Sequence variants of a minibinder against glutathione peroxidase

Target, glutathione peroxidase: MSPGQSEFTPYKMLRTAARRFMSSPPKTFYDFSARDILGSQQLDFSQFRGQVVIVVNAATYCGYTKSNYSGLSELLDKYYDKGLRVMMFPCNQFMNQEKDEAEKIKAFAEQYDKRFILAEKVDVNGSDAHPLWKFLKDKCPGFLVDAIKWNFTKFIIDKSGNPVARFAPNDEPKAMTSKIEELL

Starting binder: MAKILEDEKMFSIEAFKKLPKDIREVAEEFIELAKTQEGEVELMMDVNPETGDVNLGYVTASGKMKFAKIDPKTLEVELTKPVDVLDSDEQ

Co-folded model of the target and the binder:
């Protein structure tokens, strides 16, 4: 017996179709905003027009933390002047690995690279997920399910604000290199 | 009975085999729990390089996720309740 129907489920297809019929969602990344990590300023995402943006859910106390922070910093070393930006959203939904206060999270991230754009701590899954993360999951479906599966899921936003790629937590940032070069 | 998907993006068999035997045996119990789910299941594993904590997870096609953290010294396990991953207010 070949269960060759593993490529989709009826519920996932139905839910996706219903969303397309019932809403007029934001069309691009630029229709969203978030507060910065300290909550003092609103980050207007339209400022990133014409730039390639990596959006990542981050945590300080994860097994993937060092490789992702270091690898993202290395990508900025290569591509920042060509228009690459990295926006990090702290997220505590995966085993409480981002429990620190914003100031400590900021200090930790900036030890790796001060060019990181650090947003407020958010939920990425569930009914309280930040609207940007709902948008990203809708535009770049995951394997098996759309949900964010762990810390350090990465999305690439093209120069027109379209989410065009999704990379798994255990994809090191260098795995994004060829897509970044295509989009720059 | 669940079908475990063999996508290595979230779960490295090579890294799993490198776990100490006592930790790997505990991790295998979590994998057996994942097999009791319905439909297709994707596995996840990471190892915190600072603490040695071994984190395991599964996600089902219906969006049910569960995680475990194994303390490498005591072998104690912290299990989560399944996480709600649906974004809609229908759930």
């Amino acid at each position: 017996m070949s269960p060759g129907q593993s490529e989709f489920t009826p519920y996932k297809m139905l839910r996706t179709a219903a969303r397309r019929f019932m809403s007029s969602p934001p069309k691009t990344f630029y229709d969203f905003s978030a507060r910065d990590i300290l909550g003092s300023q609103q980050l207007d995402f339209s400022q990133f027009r014409g730039q390639v943006v990596i959006v990542v859910n981050a945590a300080t106390y994860c097994g993937y933390t060092k490789s992702n922070y270091s690898g993202l910093s290395e990508l900025l070393d290569k591509y920042y002047d060509k228009g690459l930006r990295v926006m990090m959203f702290p997220c505590n939904q995966f085993m409480n690995q981002e429990k620190d206060e914003a100031e400590k999270i900021k200090a930790f991230a900036e030890q790796y690279d001060k060019r990181f754009i650090l947003a407020e701590k958010v939920d990425v899954n569930g009914s309280d997920a930040h609207p940007l993360w709902k948008f990203l999951k809708d535009k770049c479906p995951g394997f098996l399910v759309d949900a964010i599966k762990w810390n350090f899921t990465k999305f690439i936003i093209d120069k027109s604000g379209n989410p065009v790629a999704r990379f798994a937590p255990n994809d090191e940032p260098k795995a994004m290199t060829s897509k970044i070069e295509e989009l720059l | 009975m669940a079908k475990i998907l063999e996508d290595e993006k979230m779960f490295s068999i090579e890294a799993f085999k490198k776990l100490p035997k006592d930790i790997r045996e505990v991790a295998e119990e979590f994998i057996e729990l994942a097999k009791t789910q319905e439909g297709e299941v994707e596995l996840m594993m990471d190892v915190n390089p600072e603490t040695g904590d071994v984190n395991l997870g599964y996600v089902t096609a219906s969006g049910k996720m569960k995680f475990a953290k194994i303390d490498p010294k005591t072998l104690e396990v912290e299990l989560t309740k399944p996480v709600d991953v649906l974004d809609s207010d229908e759930q």

All structures and binding effects described here are computed predictions, not measurements.

1. The first mutant changes M to I at position 44, in the binder's second strand, where methionine rests against target W150. With I44 in place, the binder is predicted to match the starting design, which remains the template. Isoleucine touches both K149 and W150 of the target, while binder D46 loses its hydrogen bond to W150 and binder D7 leaves target F143. These changes may offset one another.

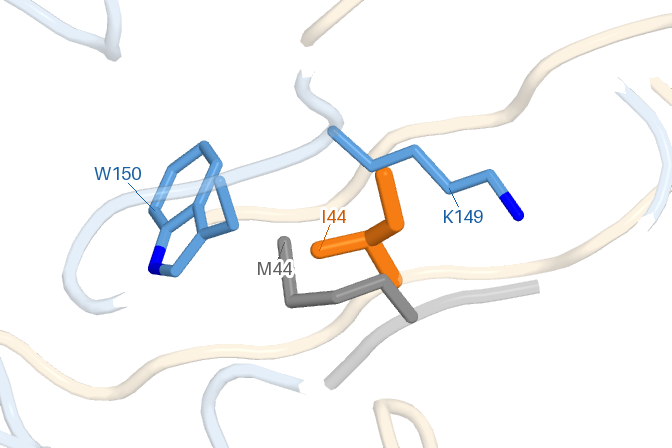
M to I at position 44 beside target K149 and W150, with the old side chain gray, the new one orange and target residues blue. The close-ups each come from a single predicted structure, whose polar contacts are dashed; the text follows the consensus of the predictions, so the two can differ.

2. The mutation D to N at position 84 alters a loop residue that has no stable contact with the target. According to the model, it likely enhances binding, and this mutant becomes the template. Asparagine makes no stable contact either, although binder V59 now meets target V145. Removing the charge may help the loop settle, but the contacts offer no direct explanation.

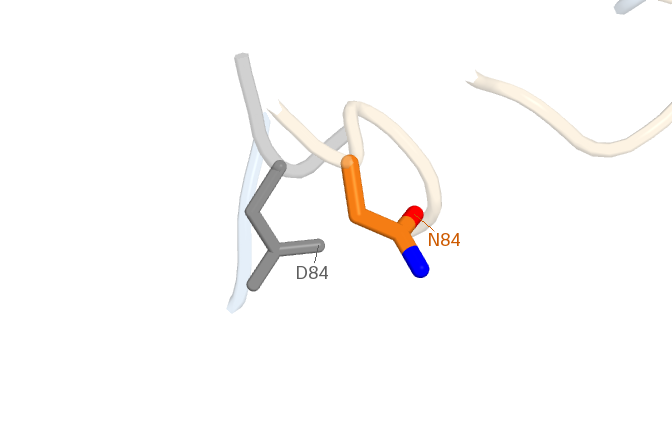
D to N at position 84, with the old binder overlaid on the new pose and no target residue near enough to draw.

3. In the second strand, N to D at position 48 replaces an amide lying against target G63. The variant is predicted to bind worse and is set aside. Aspartate still touches G63, but target W150 loses its contact with binder M44 and its hydrogen bond to binder D46. A second carboxylate so near D46 may disturb this part of the interface.

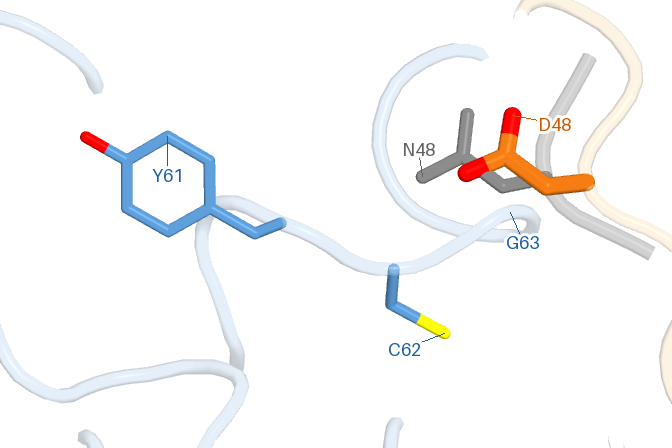
N to D at position 48, with target Y61, C62 and G63.

4. The mutation D to H at position 46 replaces a second-strand aspartate that touches target Y64 and W150 and hydrogen bonds to W150 and the G63 backbone. With H46 in place, the binder is predicted to outbind the template, and the mutation is carried forward. Histidine lies against Y64 and hydrogen bonds to it, while binder M45 loses its backbone bond to that tyrosine. Binder M44 shifts from target W150 to K149, and binder K9 and E40 reach target D171 and L144, respectively. A largely neutral side chain plausibly suits this aromatic patch better than a carboxylate, which is costly to shield from water.

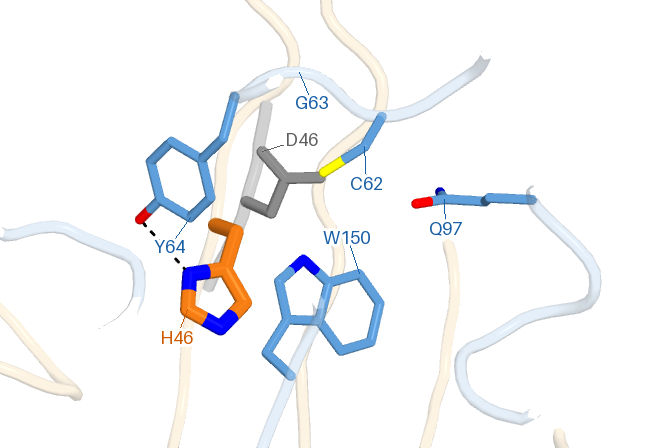
D to H at position 46, with target C62, G63, Y64, Q97 and W150.

5. At the binder's C terminus, Q to E at position 91 adds a charge to a residue with no lasting target contact. The model suggests no effect on binding, and the template is unchanged. Glutamate also stays off the target, presumably surrounded by water.

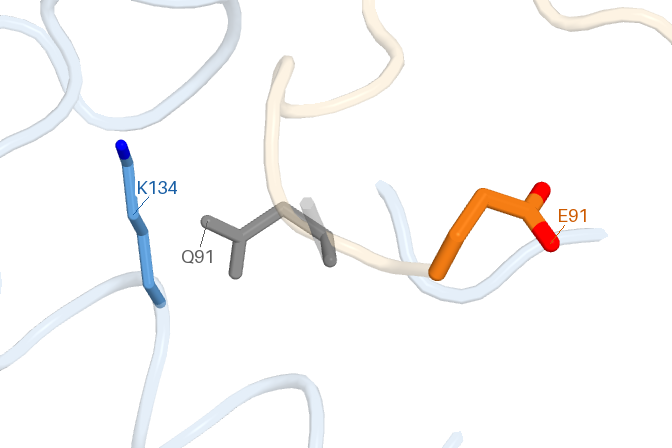
Q to E at position 91, with target K134.

6. This mutant combines D to F at position 7, M to Y at position 10 and M to I at position 45. In the template, loop residue D7 touches target F143, loop residue M10 touches target K149 and P169, and strand residue M45 has no regular partner. The variant is expected to bind about equally and is not retained. F7 keeps the F143 contact, Y10 adds target A168, and I45 grazes target Y64. Taken together, the mutations seem mostly to cover surface that is already engaged.

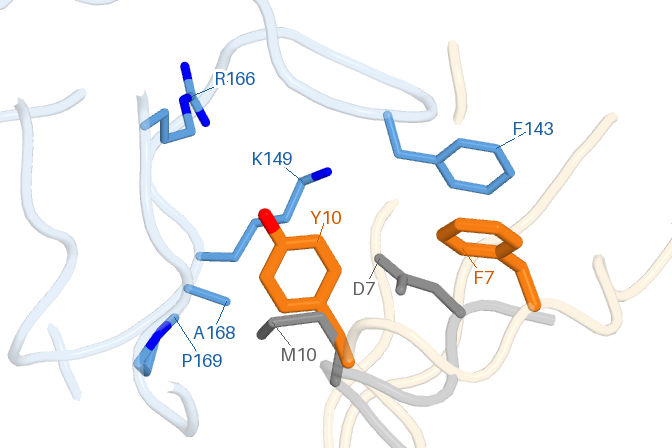
M to Y at position 10 and D to F at position 7, with target F143, K149, R166, A168 and P169.

7. Here E to F at position 40 accompanies V to S at position 85 and Q to E at position 91. Binder E40, in the second strand, touches target L144, loop residue V85 sits against target N125 and A147, and Q91 is free. With these mutations, the binder is predicted to fall far short of the template, which is kept. Neither F40 nor E91 holds a contact. S85 retains N125 and makes a backbone hydrogen bond with target G126 but loses A147. Binder V41 gains target L144, while binder L5 and E42 both leave target F143. Since E91 is neutral alone, the cost probably arises at position 40, position 85 or both.

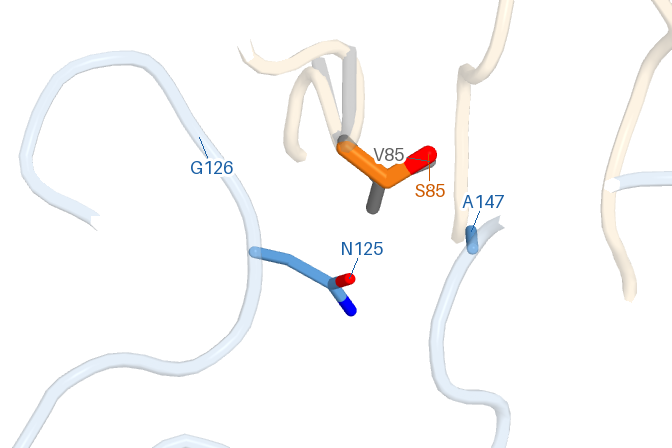
V to S at position 85, with target N125, G126 and A147.

8. The mutation Q to D at position 91 puts a shorter, acidic side chain on the unengaged terminus. From what the model says, it likely leaves binding unchanged, so Q91 stays. Like glutamate, aspartate finds no steady partner, consistent with a position outside the interface.

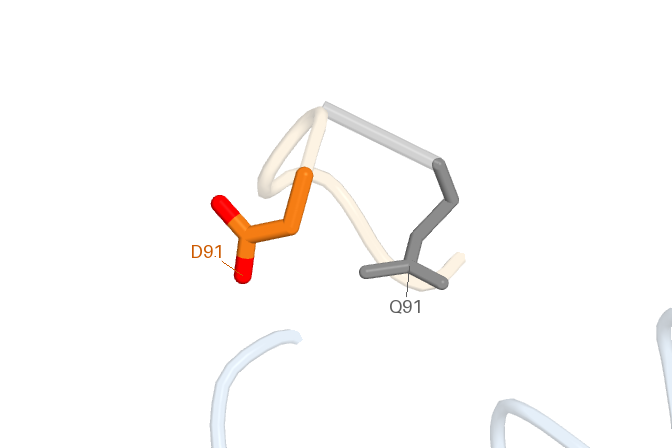
Q to D at position 91, with the old binder overlaid on the new pose and no target residue near enough to draw.

9. The mutation H to Y at position 46 exchanges the ring that touches and hydrogen bonds to target Y64. The variant is predicted to bind about equally, and the template keeps H46. Tyrosine spreads across target Y64, W150 and P169 without the hydrogen bond, and binder K9 loses target A168. Broader packing may compensate, or the bond may contribute little.

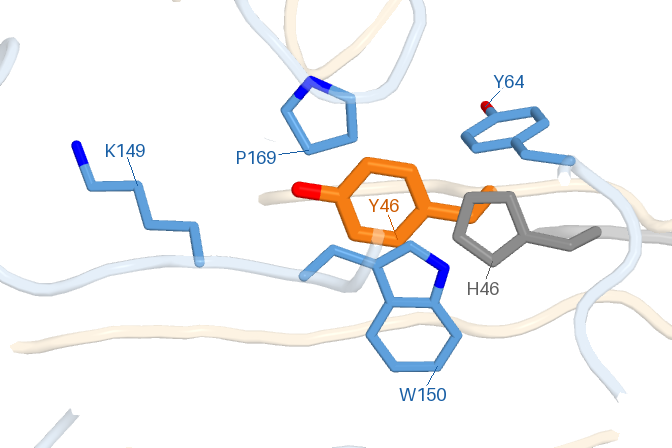
H to Y at position 46, with target Y64, K149, W150 and P169.

10. The mutation K to Q at position 9 removes a loop lysine that touches target A168, forms a salt bridge with D171 and has a backbone hydrogen bond to N170. With Q9 in place, the modelled binder matches the template and does not replace it. Glutamine keeps A168 and the backbone bond but loses D171. The salt bridge thus seems dispensable, as is common for charge pairs exposed to water.

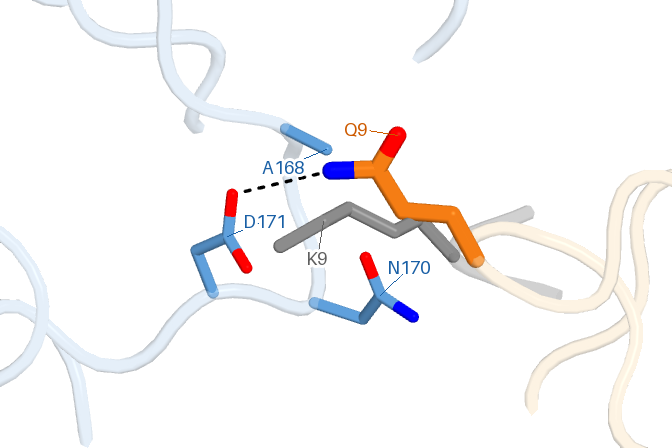
K to Q at position 9, with target A168, N170 and D171.

11. This mutant alters three strands through H to R at position 46, V to L at position 59 and F to I at position 67. On the target, the histidine engages Y64, the valine V145, and the phenylalanine F94, M95 and W150. The variant is predicted to bind far worse and is dropped. It cannot be placed reliably on the target, so its contacts are unknown. A charge beside the aromatic patch, crowding at position 59 or loss of the phenyl ring could each contribute.

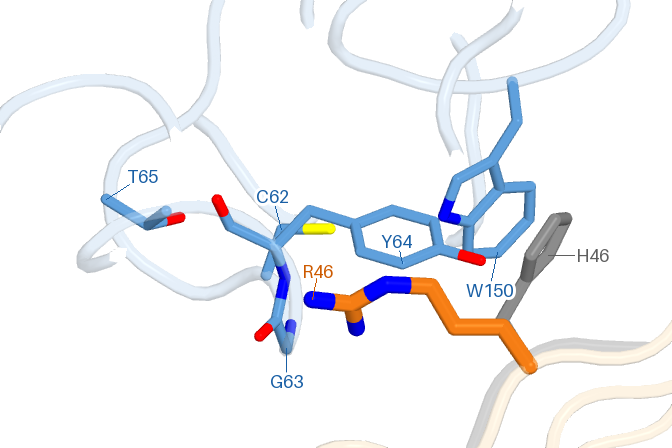
H to R at position 46, with the mutant overlaid on the template's pose beside target C62, G63, Y64, T65 and W150.

12. In the fourth strand, F to V at position 67 alone replaces the ring lying against target F94, M95 and W150. The model indicates that this likely diminishes binding, and F67 is kept. Valine reaches M95 and W150 but not F94. Binder M10 also loses target K149, and binder H46 its hydrogen bond to target Y64. A small branched side chain probably cannot span this hydrophobic patch.

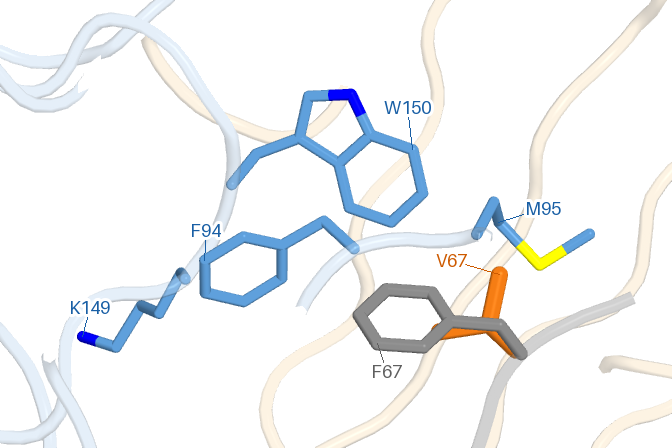
F to V at position 67, with target F94, M95, K149 and W150.

13. The mutation H to Q at position 46 substitutes an amide for the ring bonded to target Y64. With Q46 in place, the binder is expected to match the template, which stands. Glutamine touches Y64 without a hydrogen bond, and binder K9 and M10 lose target A168 and K149, respectively. Because H, Y and Q perform alike, their advantage over aspartate probably reflects a larger, uncharged side chain more than any particular bond.

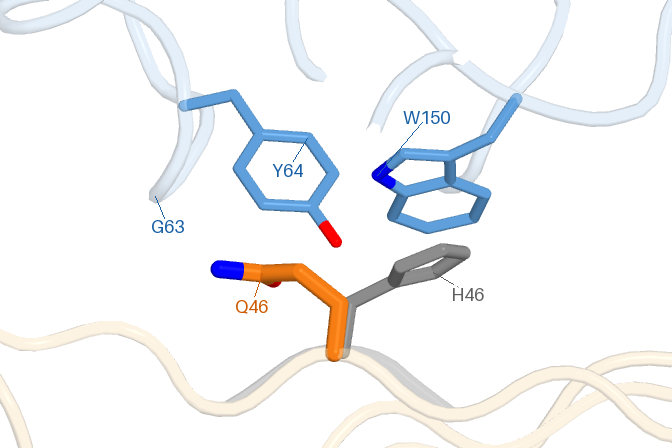
H to Q at position 46, with target G63, Y64 and W150.

14. The mutation E to R at position 50 reverses the charge of a loop residue that forms a salt bridge with target K66. In the model it likely has no effect on binding, and it is not adopted. Arginine only brushes target C62, G63 and K66, suggesting that the original charge pair adds little.

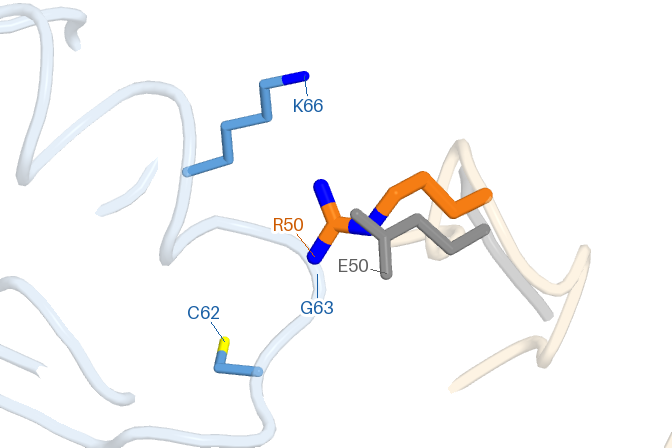
E to R at position 50, with target C62, G63 and K66.

15. The mutation D to T at position 7 neutralizes the loop residue next to target F143. The variant is computed to bind about equally, leaving the template as it is. Threonine preserves that contact, while binder M44 moves from target K149 to W150 and binder K9 loses target D171. A charge at position 7 appears unnecessary.

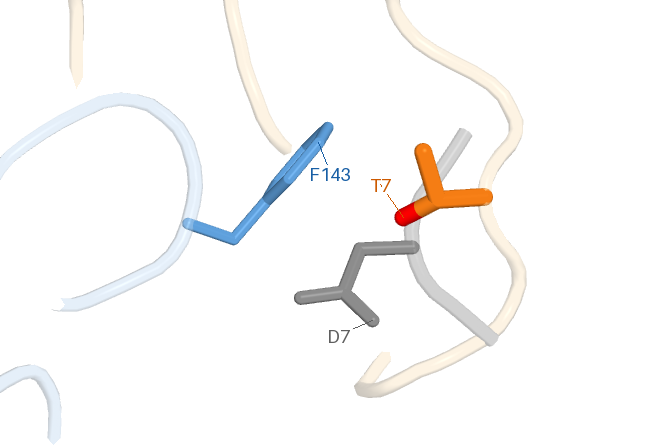
D to T at position 7, with target F143.

16. This mutant joins K to M at position 69, T to F at position 80 and V to N at position 85. Strand residue K69 and loop residue T80 skim target M95, while V85 rests on target N125 and A147. With all three mutations, the binder is predicted to underperform the template by a wide margin, and none is kept. M69 still skims M95 and F80 lies against target M95 and N96, but N85 holds no contact. Binder M65 picks up target A147, while binder K9, M10 and A61 lose target D171, K149 and L144, respectively. As in mutant 7, a polar residue at position 85 is a plausible cause, though neither mutant isolates it.

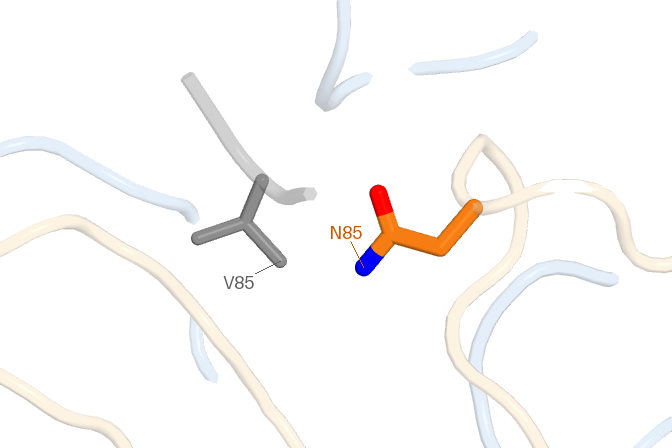
V to N at position 85, with the old binder overlaid on the new pose and no target residue near enough to draw.

17. The mutation D to A at position 7 trims the side chain touching target F143 to a methyl group. The model points to no change in binding, and D7 remains. Alanine makes no stable contact, and binder K9 loses target A168. Even the contact between position 7 and F143 therefore seems expendable.

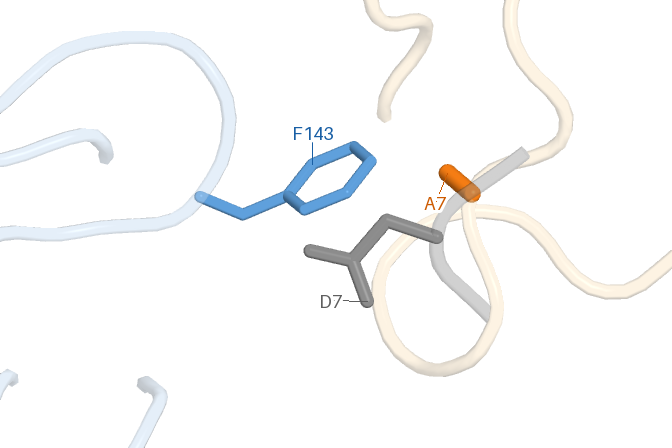
D to A at position 7, with target F143.

18. This mutant combines L to F at position 5, E to I at position 6 and K to Q at position 66. Binder L5, in the first strand, contacts target F143 and L144, loop residue E6 grazes F143, and binder K66, in the fourth strand, has no steady partner. The variant is predicted to bind better and becomes the template. F5 touches only F143, I6 and Q66 make no lasting contact, and binder A61 leaves L144. Aromatic pairing between F5 and F143 is a possible reason, but the three mutations cannot be separated.

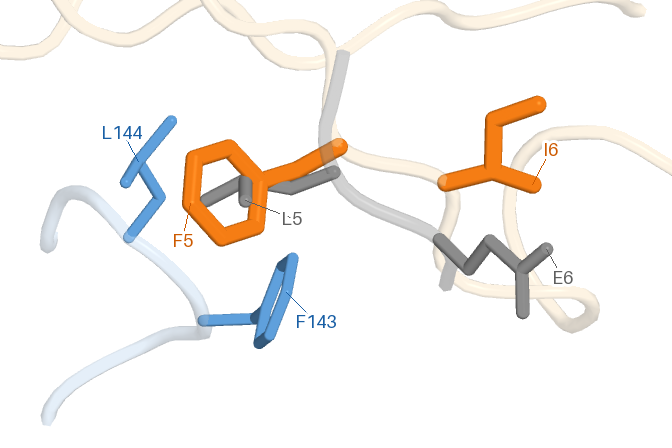
L to F at position 5 and E to I at position 6, with target F143 and L144.

The best design overall is mutant 18: MAKIFIDEKMFSIEAFKKLPKDIREVAEEFIELAKTQEGEVELMMHVNPETGDVNLGYVTASGKMQFAKIDPKTLEVELTKPVNVLDSDEQ

It differs from the starting binder in carrying F5, I6, H46, Q66 and N84. It is predicted to bind far better, and its interface is modelled with confidence.

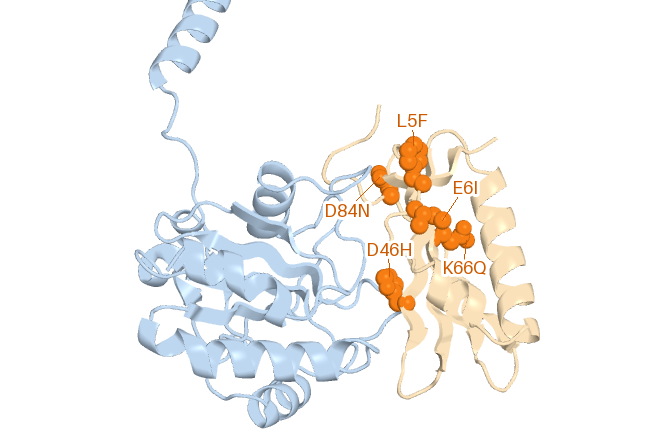
The final complex, with the target pale blue, the binder pale orange and side chains that differ from the start as orange spheres.

The predictions favor a binder that covers the target's hydrophobic loop residues with uncharged side chains. The clearest preferences are a large aromatic residue at position 67, spanning target F94, M95 and W150, and a neutral residue such as H, Y or Q at position 46, against target Y64. Asparagine is favored over aspartate at positions 48 and 84. Combined mutations suggest, less firmly, valine at position 85 against target N125 and A147, and phenylalanine at position 5 against target F143. Binder E42 and D87 form modelled salt bridges with target K149 and K137, respectively, but their importance is untested. Positions 7, 9, 50 and 91 tolerate the single substitutions tried. The predictions argue against aspartate at positions 46, 48 and 84, a small side chain at position 67 and, tentatively, a polar one at position 85.